# Reshaping a minibinder against glyoxalase

Target, a glyoxalase or one domain of it: MAIKLENVGIAVRDLEAAISFFTDLGLIVVGRDTVSGEWTDTAVGLDGNHSKIAMLHTPDGHGRLELFEYIHPEAIESNATRPNEIGMHRVAFSVDDLDAALEIAARHGCLPLRGVATYEDIYKLTYIRGPSGIIVMLAEELKKA

Starting minibinder, 81 residues: MEFRFRLSADSALDLARAAEEALDELVKARDEEAQDEFVRAVRELSPADGALIANFFYNNYGGDGDSEEYRRELRERLAER

Here is the predicted structure of the unmutated complex.
Amino acid sequence: MAIKLENVGIAVRDLEAAISFFTDLGLIVVGRDTVSGEWTDTAVGLDGNHSKIAMLHTPDGHGRLELFEYIHPEAIESNATRPNEIGMHRVAFSVDDLDAALEIAARHGCLPLRGVATYEDIYKLTYIRGPSGIIVMLAEELKKA
Amino acid sequence: MEFRFRLSADSALDLARAAEEALDELVKARDEEAQDEFVRAVRELSPADGALIANFFYNNYGGDGDSEEYRRELRERLAER
Repeated sequence: MAIKLENVGIAVRDLEAAISFFTDLGLIVVGRDTVSGEWTDTAVGLDGNHSKIAMLHTPDGHGRLELFEYIHPEAIESNATRPNEIGMHRVAFSVDDLDAALEIAARHGCLPLRGVATYEDIYKLTYIRGPSGIIVMLAEELKKA
Repeated sequence: MEFRFRLSADSALDLARAAEEALDELVKARDEEAQDEFVRAVRELSPADGALIANFFYNNYGGDGDSEEYRRELRERLAER
């Protein structure tokens, strides 16, 4: 038996808004579909499952997201997502220009939860509130002087 | 009437920060007149800047029970054009 990480699945409120956010940050849409039928009910564990999906990859192919917008059953809204919530998932990306990435994210209404930190002069990093309220971490490796 | 909120900025990040501060004050105060002023100020912005602010509030959907109705009403008004 062998295992590889295939992707991270994220339910979103508005699929096209989420796609626009991630593609503006540099991800590539590699597929879209609408799925329904008994096979998907079996796979997902929901009755009458019906969702729009998008597969997004980083340019190097190693980071892979699957975004879902639920048509049925109705998506369940969360009141808040904080980094310390049990079961919370967050995705993290390296970027070559964090300031530019933050301007792009802000255009989508996505801001740092608090601010930008520096770790031992190696990385600048922040957690941002992404589309649909998800948490996205962005980090930039600092170049040697 | 002078607007309580300043929603002009040189960058998307600065605009979003100004919106964040304004929205925090609105939710805290729950003042109908301030909400009306804020919505008017947003509607005077460019479509892109207005959408930024609406998306910011939409991305932060949810809240404690005391402010949930006010937040929902404000979000609905920000989504209108």

The site centres on a target helix bearing E103, A106, R107 and H108 and the following loop through G109 and L111, with target R13, E77 and S132 also taking part. The binder meets it mainly with helix 1 (A12, L13, A16, E20) and helix 3 (D49, L52, F56, Y58, N59). Every structure and binding outcome here is computed rather than measured. Each round makes substitutions in the running best, initially the starting binder.

## Round 1: A48L+L52F+N59D

With A48L+L52F+N59D, the binder is predicted to bind far less strongly. No reliable pose emerges, so only the old contacts offer clues. Binder A48 grazes target R107, L52 rests on target A106 and R107, and N59 hydrogen-bonds to the target backbone at H108, G109 and S132. Aspartate lacks asparagine's donor group and phenylalanine may crowd the helix, but neither can be singled out.

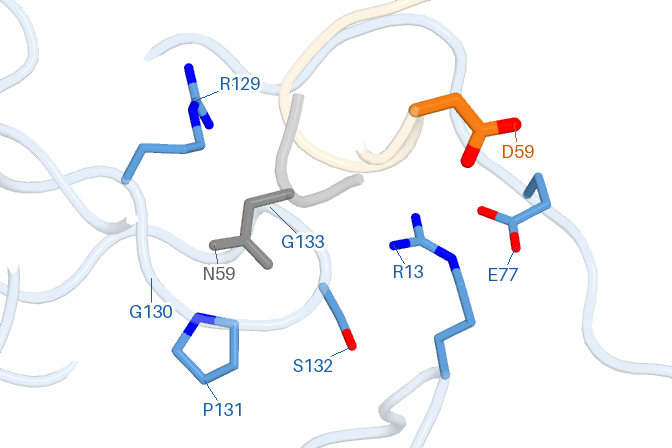
N59D overlaid on the starting pose near target R13, E77 and R129 to G133, with the old side chain gray, the new one orange and target residues blue. Each close-up shows one of several predicted models, with close polar atoms joined by dashes; the description keeps to bonds found in a majority of the models.

## Round 2: D49L+L52R+F56N

In predicted binding, D49L+L52R+F56N makes the binder far inferior to the running best, and its placement becomes uncertain. Binder D49 can no longer form its salt bridge with target R107, R52 may repel that arginine, and N56 lacks the ring that covered target G109 and L111.

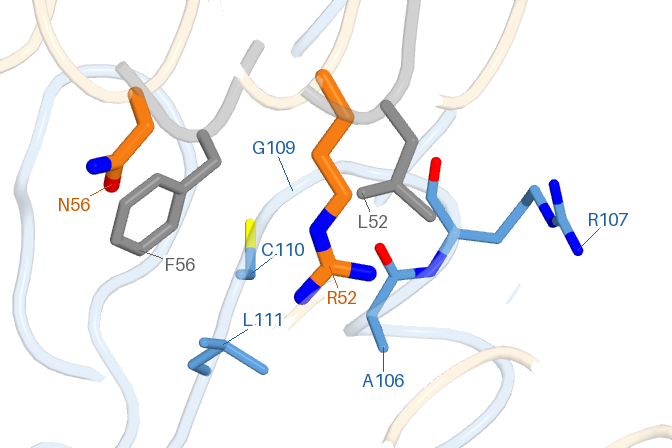
L52R+F56N overlaid on the starting pose near target A106, R107, G109 and L111.

## Round 3: N60E

The modelled interface after N60E is about as stable as before, and N60 stays. This peripheral binder position trades a faint contact with target R129 for one with target R13. Binder L13 loses its backbone hydrogen bond to target E103 at no evident cost.

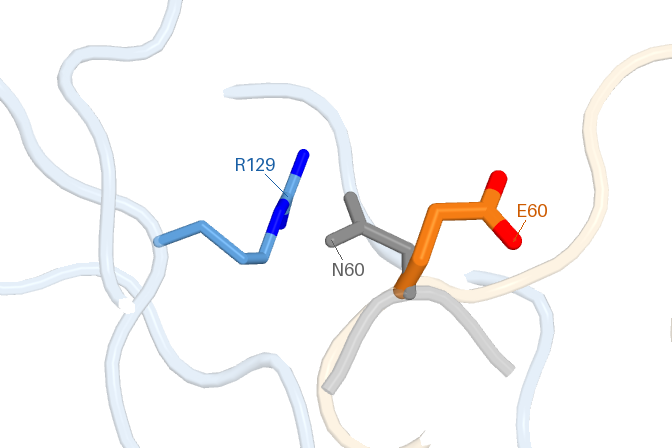
N60E beside target R129.

## Round 4: A12E+N55T+F56T

Edited by A12E+N55T+F56T, the binder is expected to bind much more weakly, and no convincing complex forms. Binder A12 fits against target A106 and R107, where glutamate may be too large or repelled by target E103. The threonines, replacing binder residues near target G109, are also poor helix formers.

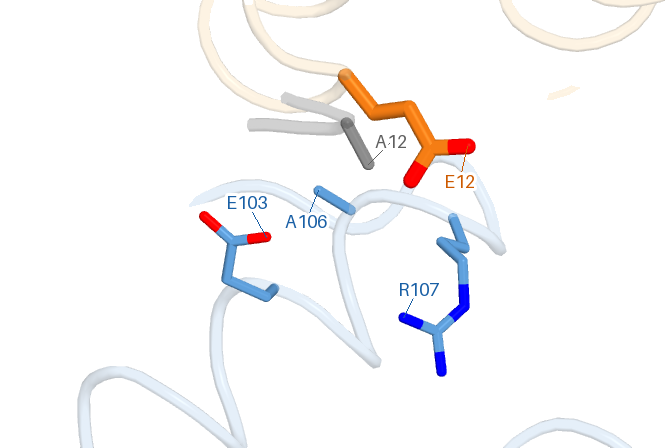
A12E with target E103, A106 and R107.

## Round 5: Y58E

Y58E is predicted to make the binder superior to the running best. Tyrosine leans on target R13, whereas glutamate forms a salt bridge with it and retains the backbone hydrogen bond. Charge pairing is a plausible source of the gain. Y58E is carried forward.

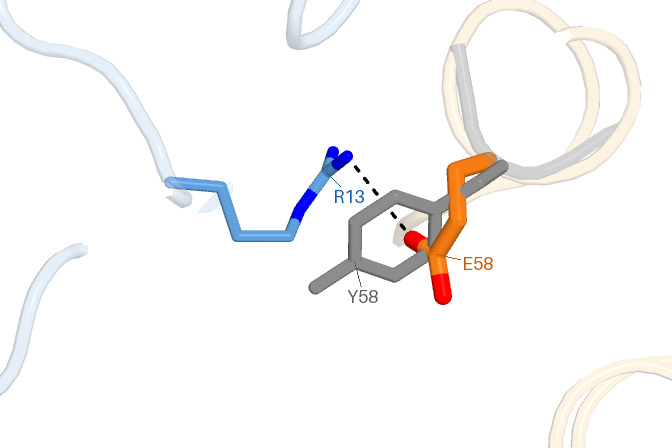
Y58E beside target R13.

## Round 6: A16L+E58L

After A16L+E58L, the computed interface is less stable. Binder L16 reaches beyond target L111 to A106 and G109, but binder L58 gives up both polar links to target R13. Binder A12, L52 and N59 also lose contacts, suggesting that bulk at position 16 may nudge the helices out of place.

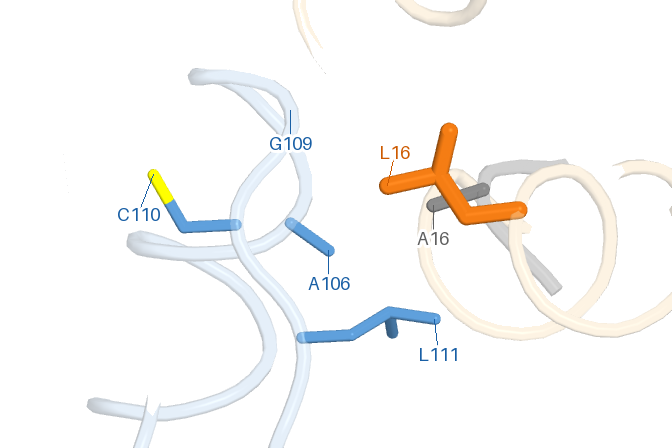
A16L with target A106, G109, C110 and L111.

## Round 7: L52I+G62E

With L52I+G62E, the binder is predicted to bind more strongly. Binder I52 keeps target R107 but releases A106. E62 now lies against target N79, to which binder G63 and D64 gain hydrogen bonds. This loop foothold may explain the improvement, though the substitutions are not tested separately. Both are kept.

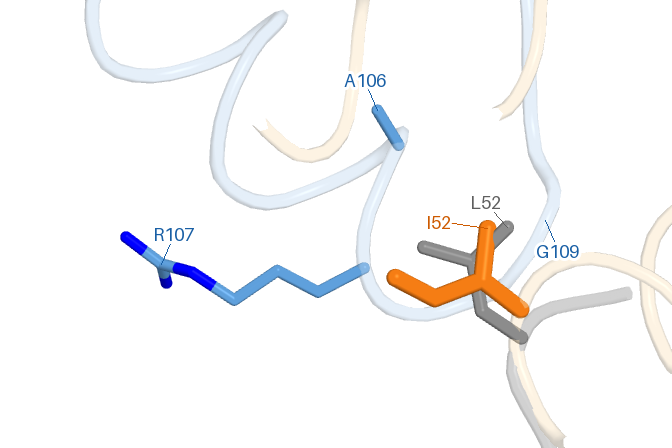
L52I with target A106, R107 and G109.

## Round 8: N59F+N60E+E62L

In modelled binding, N59F+N60E+E62L leaves the binder inferior to the running best. Binder F59 touches target C110 and G130 to S132, but forfeits asparagine's hydrogen bonds. E60 finds no lasting partner, and binder L62 and D64 loosen their hold on target N79. New hydrogen bonds from binder N55 and Y61 apparently do not compensate.

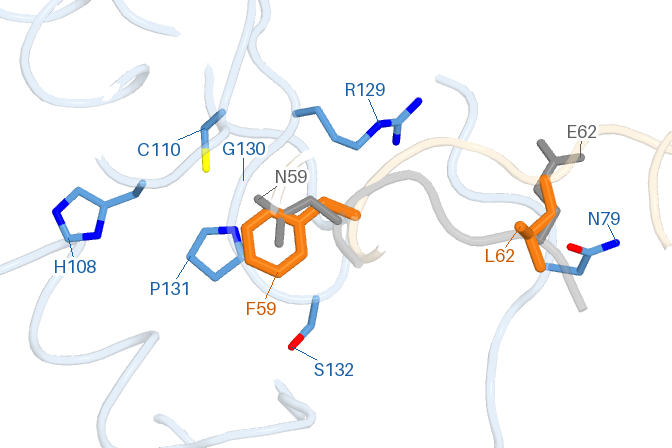
N59F+E62L with target N79, H108, C110 and R129 to S132.

## Round 9: E20R+V27L+F56V

The interface after E20R+V27L+F56V is predicted to be more stable. Binder R20 still lies on target L111 and adds a hydrogen bond to the P112 backbone, which glutamate's side chain cannot donate. V56 retains target G109 but not L111, while L27 has no persistent target contact. The new bond may help, though credit cannot be divided. All three are carried forward.

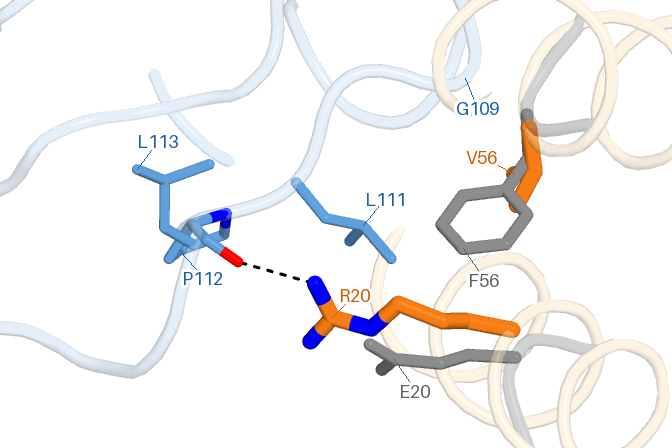
E20R+F56V with target G109, L111, P112 and L113.

## Round 10: L13Y+R75E

Given L13Y+R75E, the binder is expected to bind less strongly. Binder Y13 extends from target A106 to L102, L111 and P112. Reversing the charge of binder R75 removes a like-charge approach to target R13, but also a salt bridge with target E77. That loss may outweigh the added packing, or tyrosine may itself fit poorly.

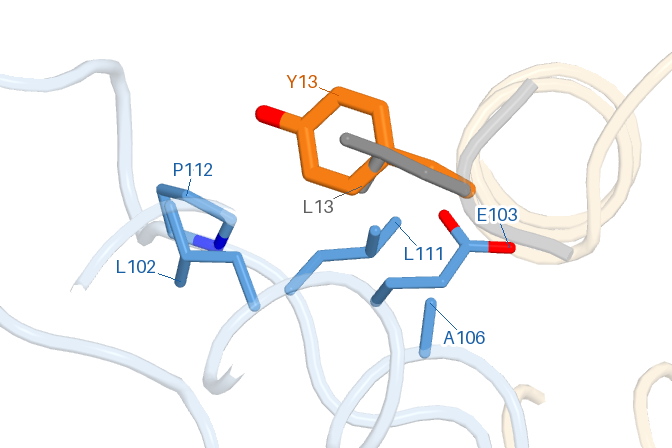
L13Y with target L102, E103, A106, L111 and P112.

## Round 11: A12S+I52F

A12S+I52F makes the binder far inferior to the running best in predicted binding, with no dependable pose. Both original binder residues sit against target R107. As in round 1, phenylalanine at position 52 may be too bulky, although the polar serine could also contribute.

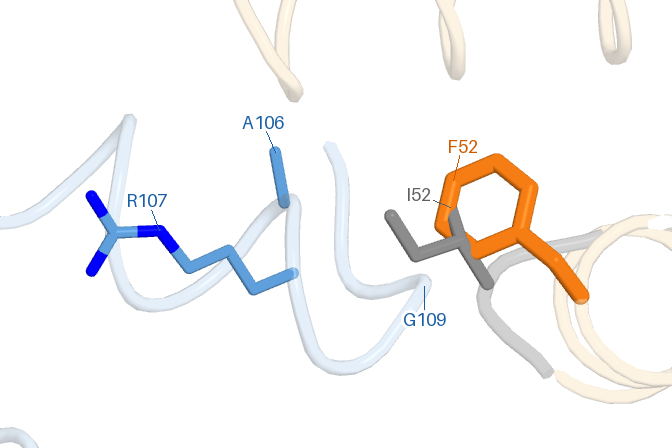
I52F with target A106, R107 and G109.

## Round 12: E58I

The computed interface after E58I is about as stable as before, and E58 stays. Isoleucine only brushes target R13, losing the salt bridge and backbone hydrogen bond. The contacts do not explain this tolerance, which suggests that the gain in round 5 may owe something to removing tyrosine.

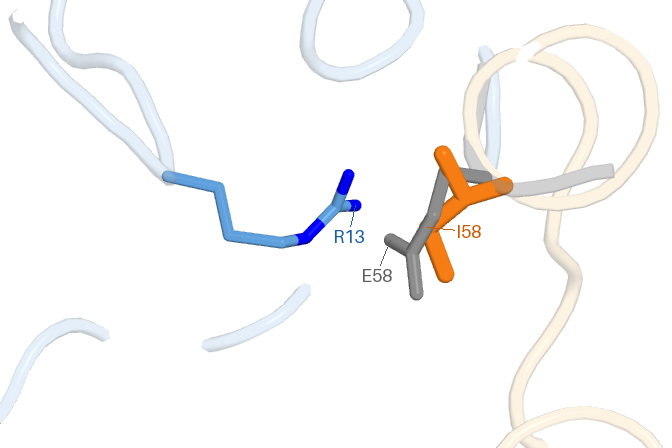
E58I beside target R13.

## Round 13: I52T+N59Q

With I52T+N59Q, the binder is predicted to bind about as strongly, and neither is adopted. Binder T52 still meets target R107, and Q59 retains an amide that bonds to the target backbone at H108 and S132. Gains and losses elsewhere appear to balance.

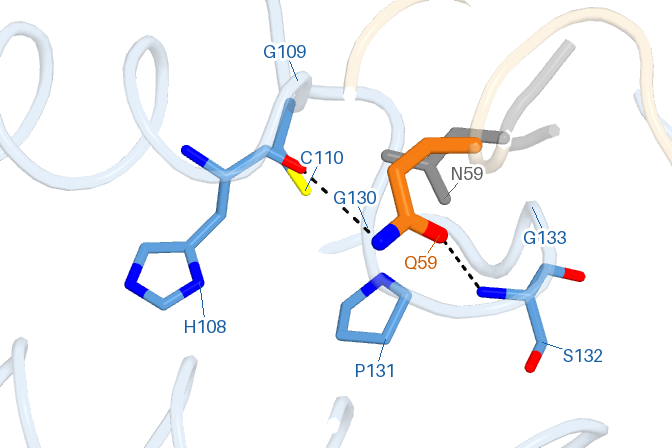
N59Q with target H108 to C110 and G130 to G133.

## Round 14: L13D+E62H

In computed binding, L13D+E62H renders the binder inferior to the running best. Binder D13 surrenders packing against target A106 and brings negative charge near target E103. H62 exchanges target N79 for glancing contacts, and binder R75 loses its salt bridge to target E77. Either substitution could be responsible.

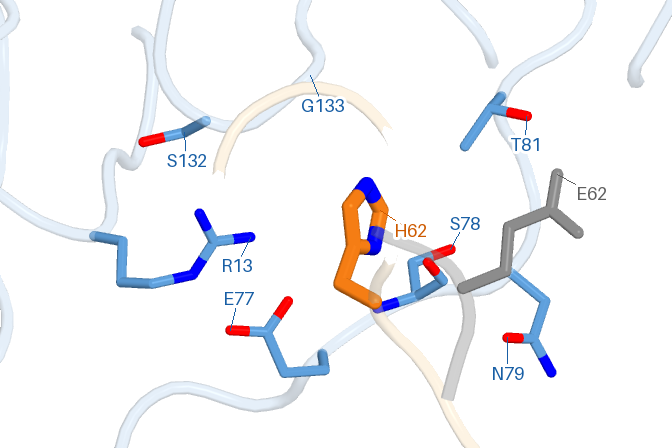
E62H with target R13, E77, S78, N79 and T81.

## Round 15: N60D

After N60D, the modelled interface is less stable. Asparagine only skims target A80 and R129, and aspartate has no lasting contact, so the cost seems indirect. Binder R17, R20 and E62 lose links to target L111, P112 and N79, respectively. Charge alone is an unlikely cause, since glutamate is tolerated in round 3.

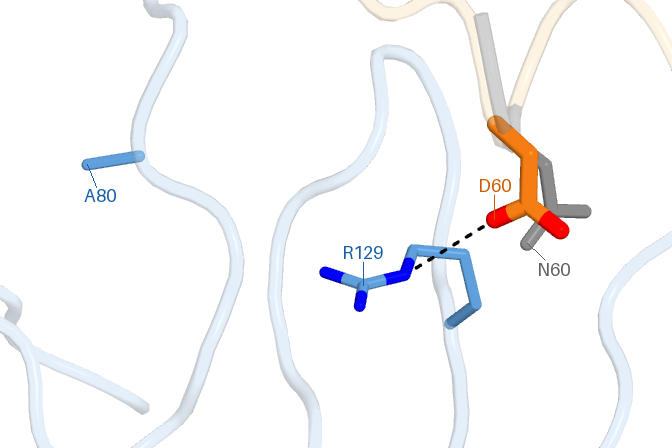
N60D with target A80 and R129.

## Round 16: S11R+R75A

Edited by S11R+R75A, the binder is expected to bind more weakly. Binder R11 gains a salt bridge with target E103, while A75 loses the one with target E77. Binder R20 and E62 also lose their links to target P112 and N79. One new ion pair apparently cannot offset all this.

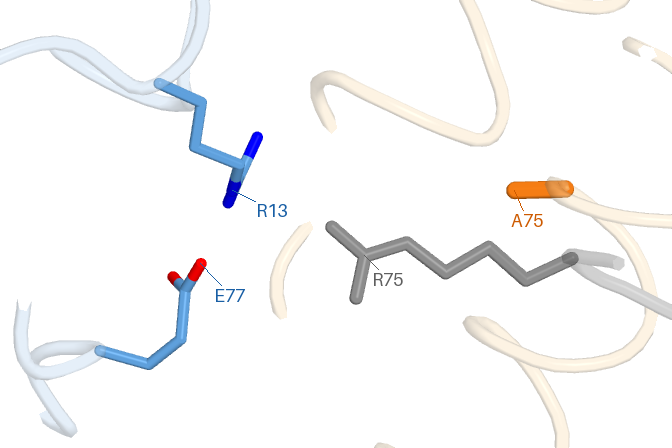
R75A with target R13 and E77.

## Round 17: N59G+R75K

N59G+R75K is predicted to make the binder far inferior to the running best. Glycine removes the amide that bonds to target H108, G109 and S132, and may loosen binder helix 3. Lysine keeps the positive charge but not the bridge to target E77. The milder setbacks with other R75 substitutions hint that N59G matters, without isolating it.

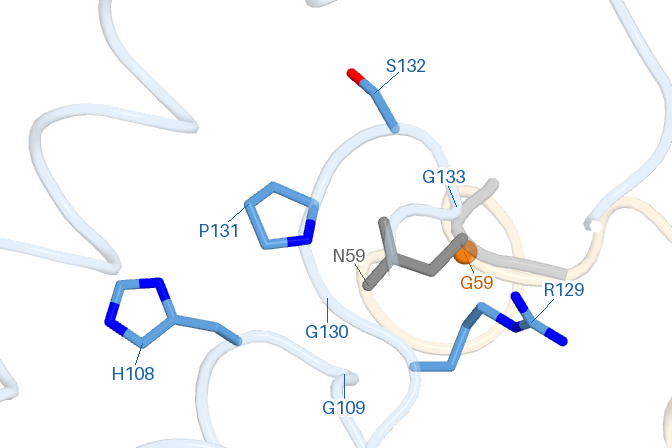
N59G with target H108, G109 and R129 to G133.

## Round 18: L13Y+N60H+E62D

The computed interface after L13Y+N60H+E62D is less stable. Binder Y13 again spreads over target L102, A106, L111 and P112, but H60 and D62 hold nothing steadily. Although binder Y61 picks up target N79, the salt bridge from binder R75 to target E77 disappears, a possible cost shared with round 10.

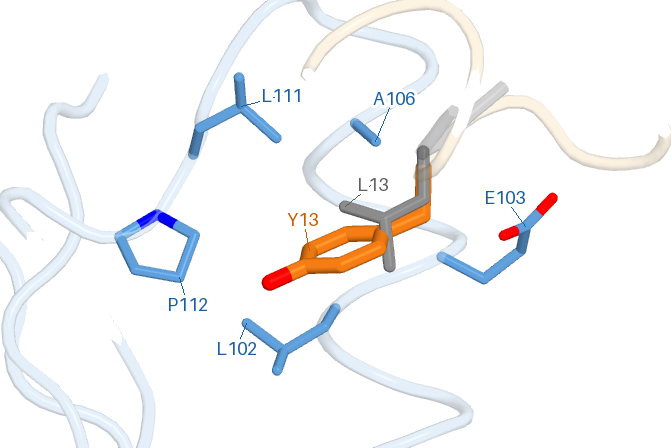
L13Y among target L102, E103, A106, L111 and P112.

## Round 19: S8D+R20N

With S8D+R20N, the binder is predicted to bind about as strongly, so the running best stands. Binder position 8 has no stable target contact either way. N20 stays against target L111 without bonding to P112, suggesting that this hydrogen bond is dispensable.

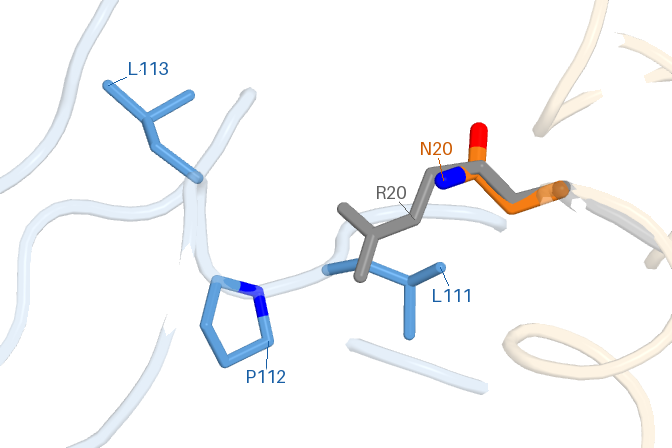
R20N with target L111, P112 and L113.

## The resulting design

The overall best, from round 9, carries E20R+V27L+L52I+F56V+Y58E+G62E. Its interface is confidently modelled, and its predicted binding is far better than the starting binder's.

Final sequence: MEFRFRLSADSALDLARAAREALDELLKARDEEAQDEFVRAVRELSPADGAIIANVFENNYEGDGDSEEYRRELRERLAER

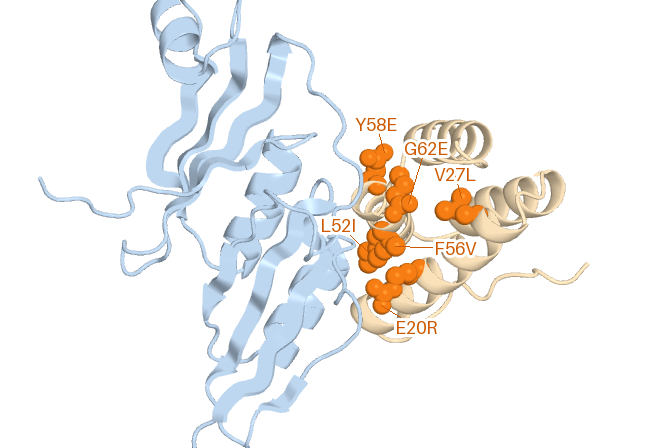
The whole final complex, with the target pale blue, the binder pale orange and side chains that differ from the start as orange spheres.

## What this target wants

Against the target helix and the G109 to L111 loop, the predictions favor compact side chains: alanine at binder positions 12 and 16, leucine at 13, isoleucine or perhaps threonine at 52, and valine at 56. At binder position 59 they favor an amide, asparagine or glutamine, that can hydrogen-bond to the target backbone.

Around this core, they favor binder E62 against target N79 and binder R75 paired with target E77. Two binder positions appear more permissive: 58 accepts glutamate or isoleucine near target R13, and 20 accepts arginine or asparagine on target L111.

The predictions disfavor phenylalanine or arginine at binder position 52, polar replacements at 12, tyrosine or aspartate at 13, aspartate at 60, and loss of the amide at 59 or the arginine at 75. Except for N60D, these warnings are inferred from combined substitutions. Extra contacts appear to be worth little when they come at the expense of established ones.